A methionine on a β-strand of the target, a bacterial HTH hxlR-type domain-containing protein, lay where a strand and a helix of a 78-residue minibinder converged.

Target sequence: MTKRSYEQLECPIARSLSVLGDQWTLMIVRDALMGIRRFEGFQKSLCISRNLLTRRLLHLVAEGLLTKEKIHGSRRYEYCPTQKCKDLLGVILAFSEWGEQWCPDPGGPLVHIRHTDSGKSVGMRPVMLDKGIEISLGEVELAHLREKDS

Starting binder sequence: GDEIRWAPAIRDDDGNLVILSEDPEEGYDEAKRLIEEAREASSGDDDADDEEIRRINADMFRKYFGIDLEPWYALVRQ

Predicted complex (target, then binder):
């Protein structure tokens, strides 16, 4: 039986799945971007076993999405988002929007992450800032908040 | 020239793109500075520090992304 590693593929989506493609990683990223930093905070938010959370946080540190930092005067560590992690906010917002539309909770949502004044979904969009015009994603090498590796 | 970048935006009722912030990186930089200042002033109470970090992040999200995180924080708090 032949196994294939997503890391060996030339497809950026496949390579992204080697980092993000388990059921917990995007939710941990969401929580970190929203300001949760401590192990116990992630555990409360996700109802995830201690052993699994430990492995996922180690994975995210190894992938450069989080840094594990010891806080002066505390016996606890914080897991702080890096720029690599911050660049995933648009992905998190798009997932939330898609899930609300196509995978709704039958009882309705408890909480939305939406634009406060309008109630509309917020997304990270590729725009020409001078003109306020969204461009086709198929027409761009996507610019994001940090320089692209060449 | 025309610069393409990723910006936080909504679509209004007519389908028009409304850009909420042209420089969200400025928000991350400001939040990072405020978090560092909060840690230097820390009382050593981990729960109080967590709350201050969440408040700083919430202020950044409100200002630069137009998102109020308080309802979400209320759901995940004790």

That residue, Met124, touched the binder's Trp6, Pro8 and Phe65. The binder's first strand paired with the target backbone from Gly123 to Val127, while its second and third helices gathered around another target methionine, Met34. All structures and binding effects described here were computed, not measured. Each mutant was made from the working design, the best binder up to that point, and replaced it only by scoring above it.

Binder Asp68, a loop residue that touched target Thr116 and hydrogen-bonded to it through the backbone, was changed to His. Predicted affinity was about the same. Histidine kept that bond and added a backbone pairing with target Arg114, suggesting that the main chain mattered most here.

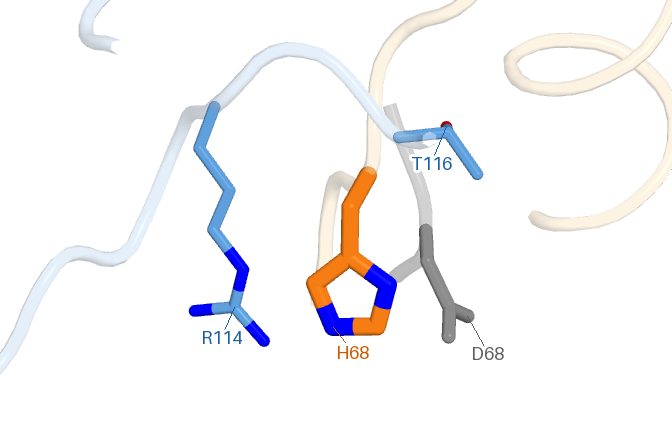
Asp68 to His, with the old side chain gray, the new one orange, and target Arg114 and Thr116 blue. Here and below, any dashes link polar atoms that lie close in one sampled model; the discussion ignores those that don't recur across predictions.

Pro8 to Ala removed a ring in the first strand that rested against target Met124. The mutant scored level with the working design. Alanine only grazed target Gly123 and Met124, so the ring appeared dispensable.

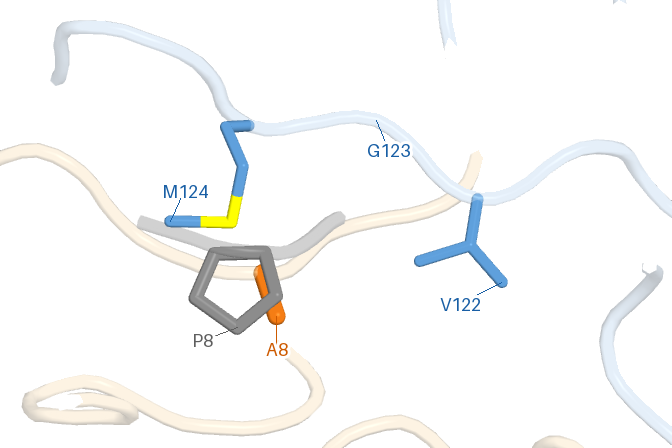
Pro8 to Ala beside target Val122, Gly123 and Met124.

In the third helix, Leu69 to Glu replaced a side chain lying against target Met34. Predicted affinity was far lower. The binder could no longer be placed reliably, leaving no contacts to interpret, though burying a charge beside methionine would plausibly be costly.

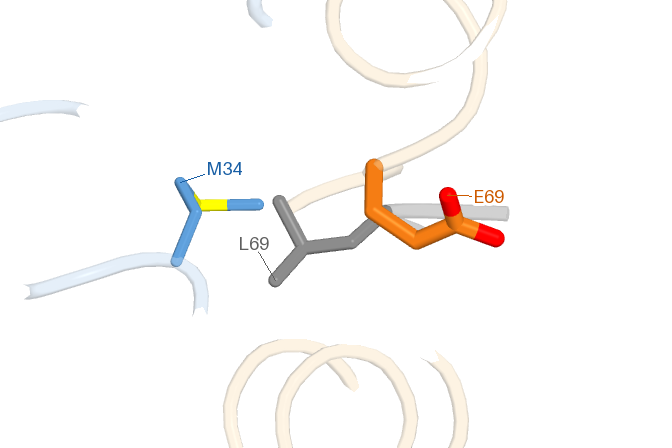
Leu69 to Glu with target Met34.

Trp6 to Phe shrank the aromatic group covering target Met124, Arg125 and Pro126. This left predicted affinity essentially unchanged. Phenylalanine reached the same residues, so a single ring apparently sufficed.

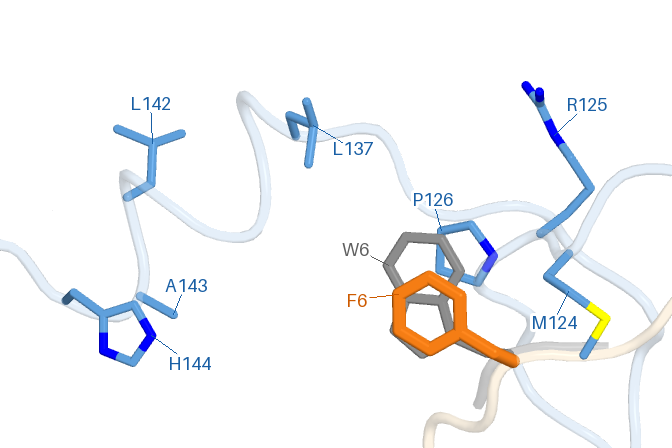
Trp6 to Phe with nearby target residues, including Met124, Arg125 and Pro126.

Binder Ala7, whose backbone paired with target Arg125, was changed to Val. The mutant scored above the starting binder and became the working design. Valine preserved the pairing and took over a contact with target Val127 from binder Ile19. Its branched side chain suits a strand, and probably added a snug nonpolar fit.

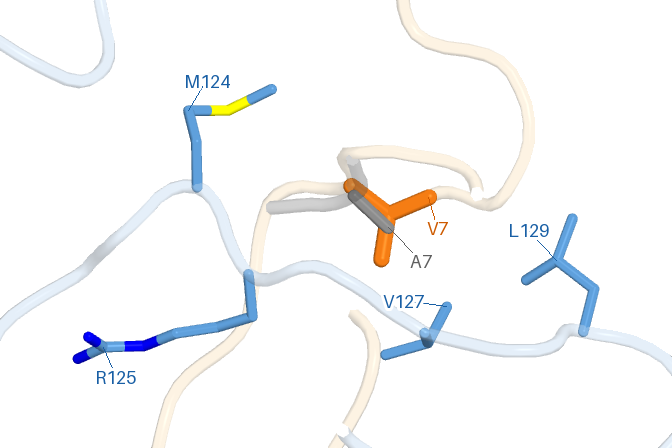
Ala7 to Val among target Met124, Arg125, Val127 and Leu129.

Farther along the strand, Ala9 to His enlarged a residue whose backbone bonded to target Gly123. Predicted affinity was lower. Histidine retained the bond and lay against target Gly123 and Arg125. The contacts showed no clear defect, although the ring may have crowded the paired strands.

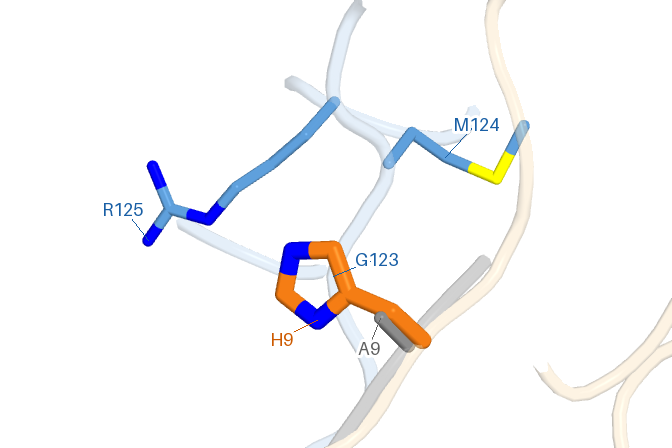
Ala9 to His beside target Gly123, Met124 and Arg125.

Pro71 to Ile and Trp72 to Val came together in the third helix, where the proline skimmed target Val111 and the tryptophan covered target Asp31, Met34 and Ile36. The pair scored below the working design. Isoleucine found no lasting partner, and valine reached only target Val111. Losing the broad indole surface was a likely cause, but the mutations were not tested separately.

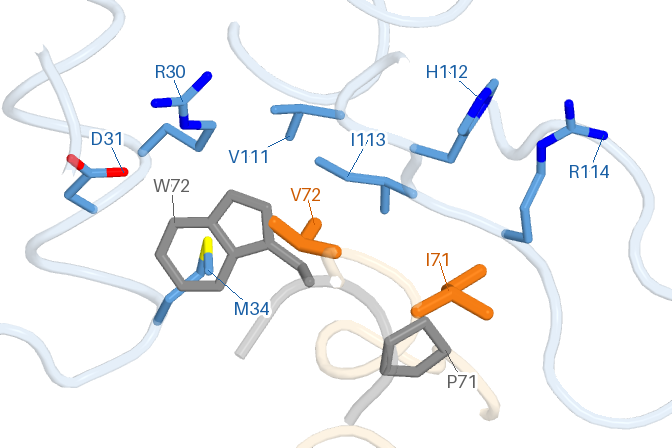
Pro71 to Ile and Trp72 to Val near target Asp31, Met34 and Val111.

Tyr28 to Trp, beside target Lys86, was combined with Asn57 to Thr, beside target Met34 and Gly35. Predicted affinity was higher, and both mutations were carried forward. From the first helix, tryptophan reached target Leu33 as well as Lys86; in the second, threonine kept the asparagine's partners. Wider nonpolar coverage may have helped, though either mutation could have contributed.

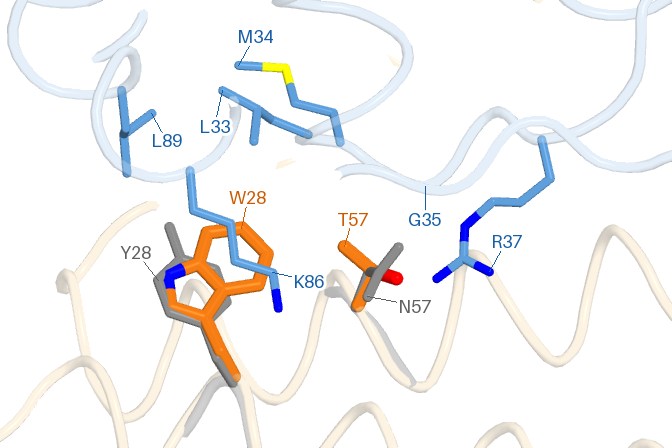
Tyr28 to Trp and Asn57 to Thr near target Leu33, Met34, Gly35 and Lys86.

Glu3 to Lys and Leu20 to Pro altered two binder loops. The glutamate had brushed target Val127, Met128 and Leu129, while the leucine sat against target His115 and Val122. This mutant scored far below the working design. Lysine merely grazed Val127, and proline kept His115 but lost Val122. Proline's restricted backbone may have strained its loop, but the charge reversal could also have mattered.

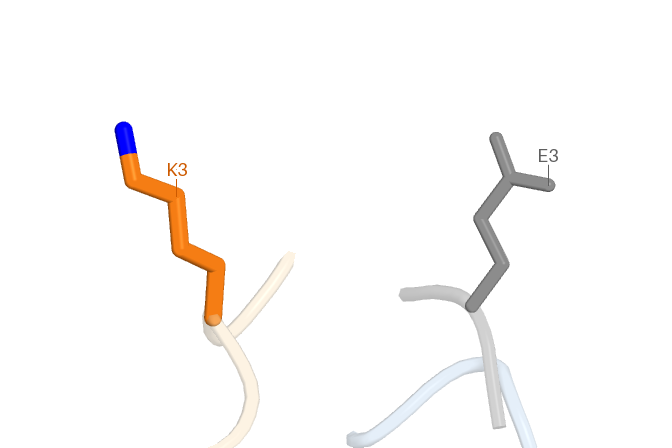
Glu3 to Lys, with the old binder laid onto the new pose and no target residue close enough to draw.

Pro8 to Asp put an acid in place of the ring adjoining target Met124. Predicted affinity was much lower. Aspartate made only glancing contacts in a largely nonpolar target patch that included Leu89, Leu93, Val122 and Met124. Since alanine had been tolerated, the likely penalty was stripping water from a charge that had no partner.

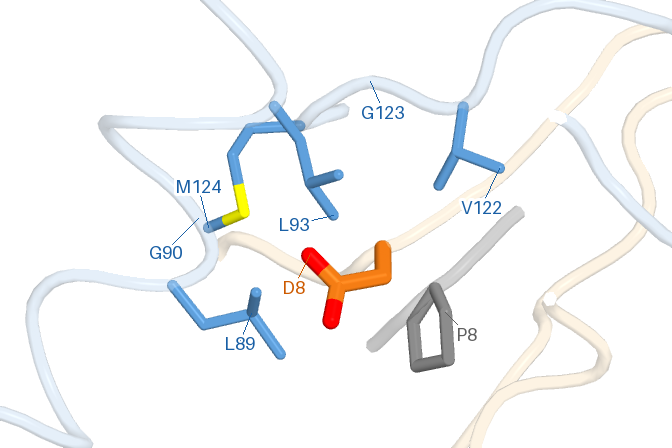
Pro8 to Asp near target Leu89, Leu93, Val122 and Met124.

In the second helix, Phe65 to Ser removed a ring spanning target Leu89 and Met124. The result scored far below the working design. Serine made no stable contact with the target, and binder Phe61 lost touch with target Leu33. The small polar group presumably left a hydrophobic space unfilled.

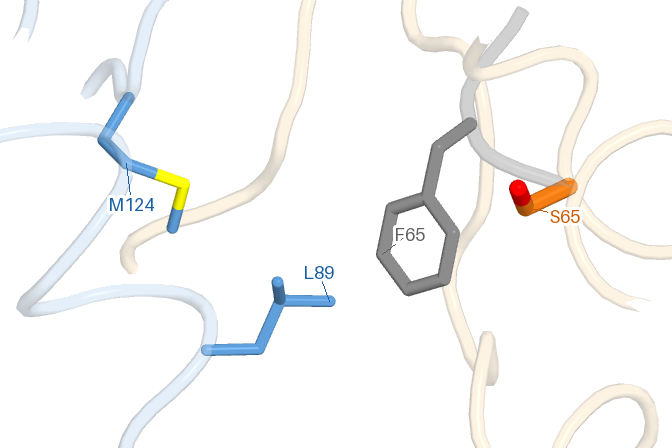
Phe65 to Ser with target Leu89 and Met124.

Leu20 to Ile moved the branch point of the side chain facing target His115 and Val122. Predicted affinity hardly changed. Both contacts survived, consistent with a site that accepted nonpolar bulk in either shape.

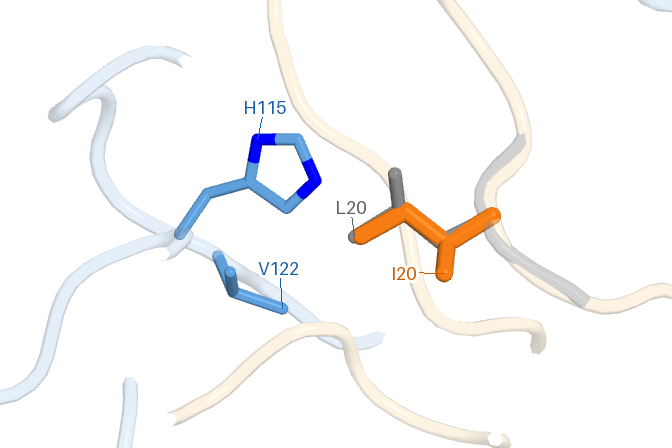
Leu20 to Ile beside target His115 and Val122.

Ala9 to His, opposite target Gly123, was tried again with Thr57 to His, next to target Met34 and Gly35. Together they scored below the working design. Binder His57 kept the threonine's partners, while His9 touched target Arg125 and gained a hydrogen bond to Gly123. Because His9 alone had lowered predicted affinity, it could account for the result, leaving the effect of His57 uncertain.

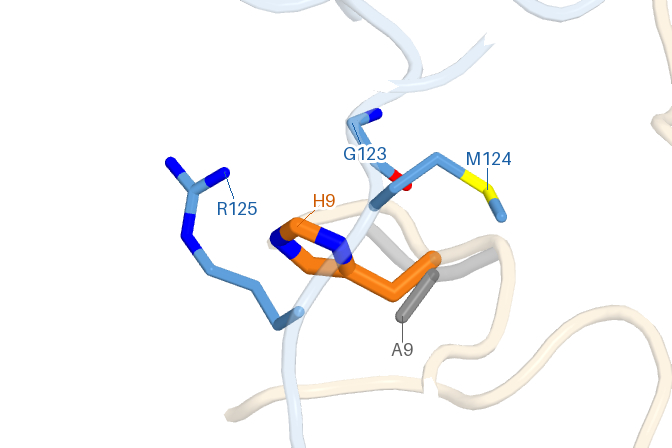
Ala9 to His with target Gly123, Met124 and Arg125.

Trp6 to Asp and Pro8 to Gln replaced two strand residues that met target Met124, the tryptophan also covering Arg125 and Pro126. Predicted affinity was far lower. Neither new residue held a contact, and the binder shifted, its Arg11 now pairing with target Gly123. The nonpolar side chains had probably helped hold the strands in register.

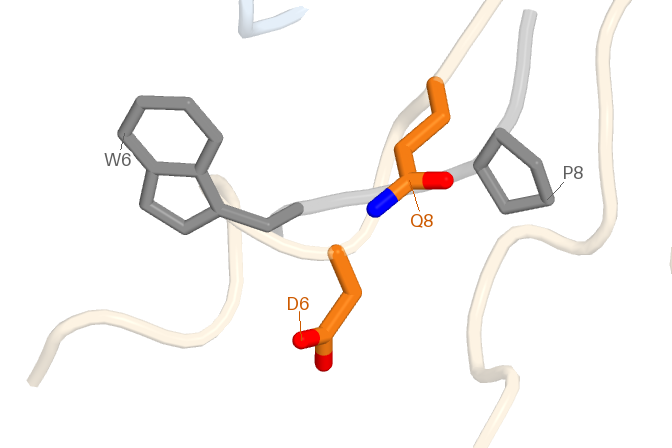
Trp6 to Asp and Pro8 to Gln, with the old binder laid onto the new pose and no target residue near enough to draw.

Trp28 to Tyr, against target Leu33 and Lys86, accompanied Asp68 to Met, against target Thr116. The mutant scored below the working design. Tyrosine lost Leu33, while methionine traded the hydrogen bond to Thr116 for a backbone pairing with target Arg114. This fitted a preference for the larger ring at binder position 28 without isolating it.

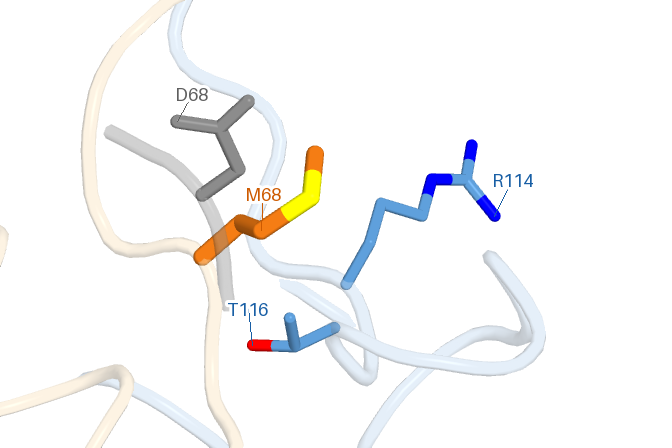
Asp68 to Met beside target Arg114 and Thr116.

Asp49 to Leu changed a second-helix residue that had no persistent target contact. Predicted affinity was higher, and the mutation joined the working design. Leucine lay against target Arg76, which also gained a backbone hydrogen bond from binder Asp46 and a salt bridge with binder Asp50. Arginine has a nonpolar stem, and leucine may have steadied it for the neighboring acids.

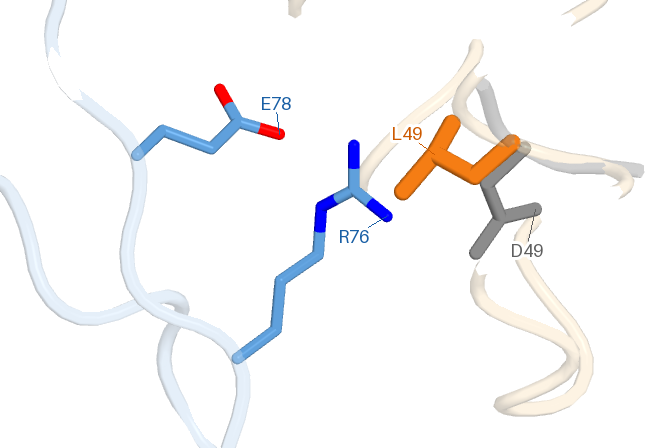
Asp49 to Leu with target Arg76 and Glu78.

Leu69 to Ala and Leu75 to Lys replaced third-helix residues touching target Met34 and Val111, respectively. The combination scored below the working design. Alanine fell out of contact, and lysine only brushed target Ser45. Either loss of nonpolar contact could have been responsible.

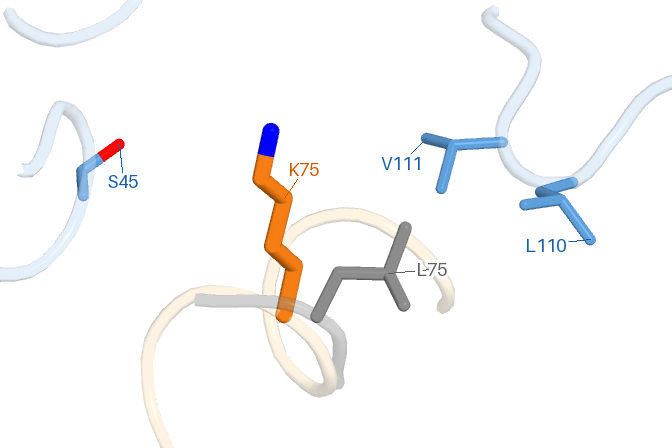
Leu75 to Lys near target Ser45, Leu110 and Val111.

Pro8 to Tyr, at target Met124, was paired with Gly66 to His, in the loop hydrogen-bonded to target Thr116. Predicted affinity came out lower. Tyrosine reached target Leu89, Leu93, Val122 and Met124, while histidine retained only part of the bonding to Thr116. The large ring may have overfilled its space, or the loop may have needed glycine's flexibility.

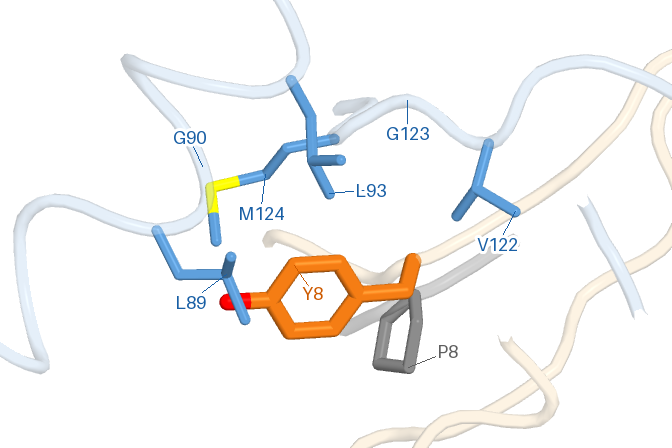
Pro8 to Tyr among target Leu89, Leu93, Val122 and Met124.

Val76 to Leu lengthened a loop side chain touching target Ser45. The mutant scored about even with the working design, which was retained. Leucine kept the same partner, so the extra carbon apparently added little.

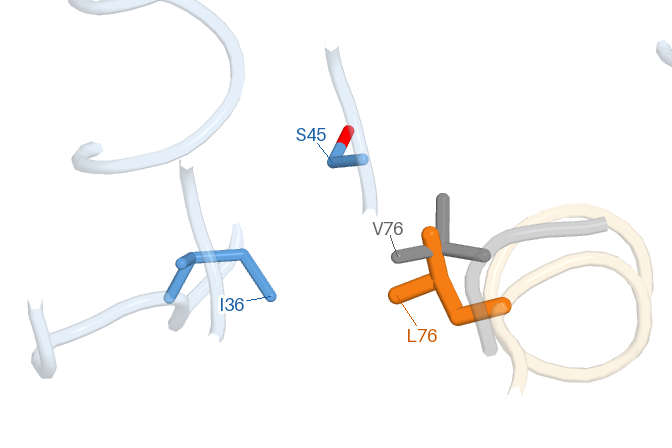
Val76 to Leu beside target Ile36 and Ser45.

The best design overall carried Ala7 to Val, Tyr28 to Trp, Asp49 to Leu and Asn57 to Thr. Its predicted affinity was far higher than that of the starting binder, and its interface was modelled with confidence.

Final binder sequence: GDEIRWVPAIRDDDGNLVILSEDPEEGWDEAKRLIEEAREASSGDDDALDEEIRRITADMFRKYFGIDLEPWYALVRQ

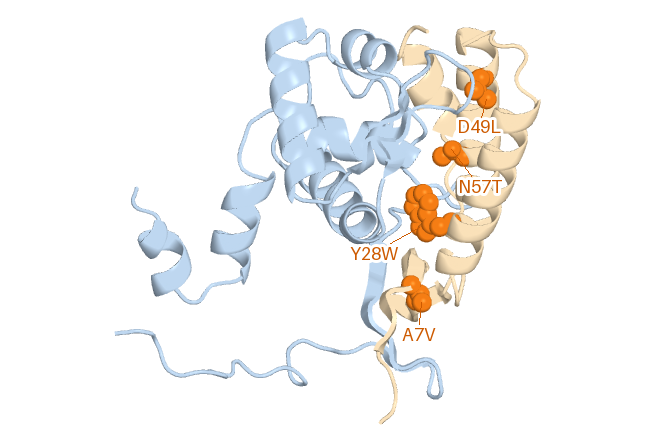
The whole final complex, with the target pale blue, the binder pale orange and the side chains that differ from the start as orange spheres.

The predictions favored a binder strand paired with target Gly123 to Val127, bearing an aromatic residue at position 6, valine at 7, proline or alanine at 8, and alanine over histidine at 9. They also favored nonpolar cover around both target methionines, with binder Phe65 beside Met124 and binder Leu69 and probably Trp72 beside Met34. Elsewhere on the binder, they preferred leucine or isoleucine at 20, Trp28 together with Thr57, and leucine at 49 among the acids facing target Arg76.

Above all, the predictions argued against an acid at binder position 8 or 69 and a small polar residue at 65. On the less direct evidence of paired mutations, they also discouraged aspartate at 6, glutamine or tyrosine at 8, proline at 20, and the loss of large nonpolar side chains from the third helix.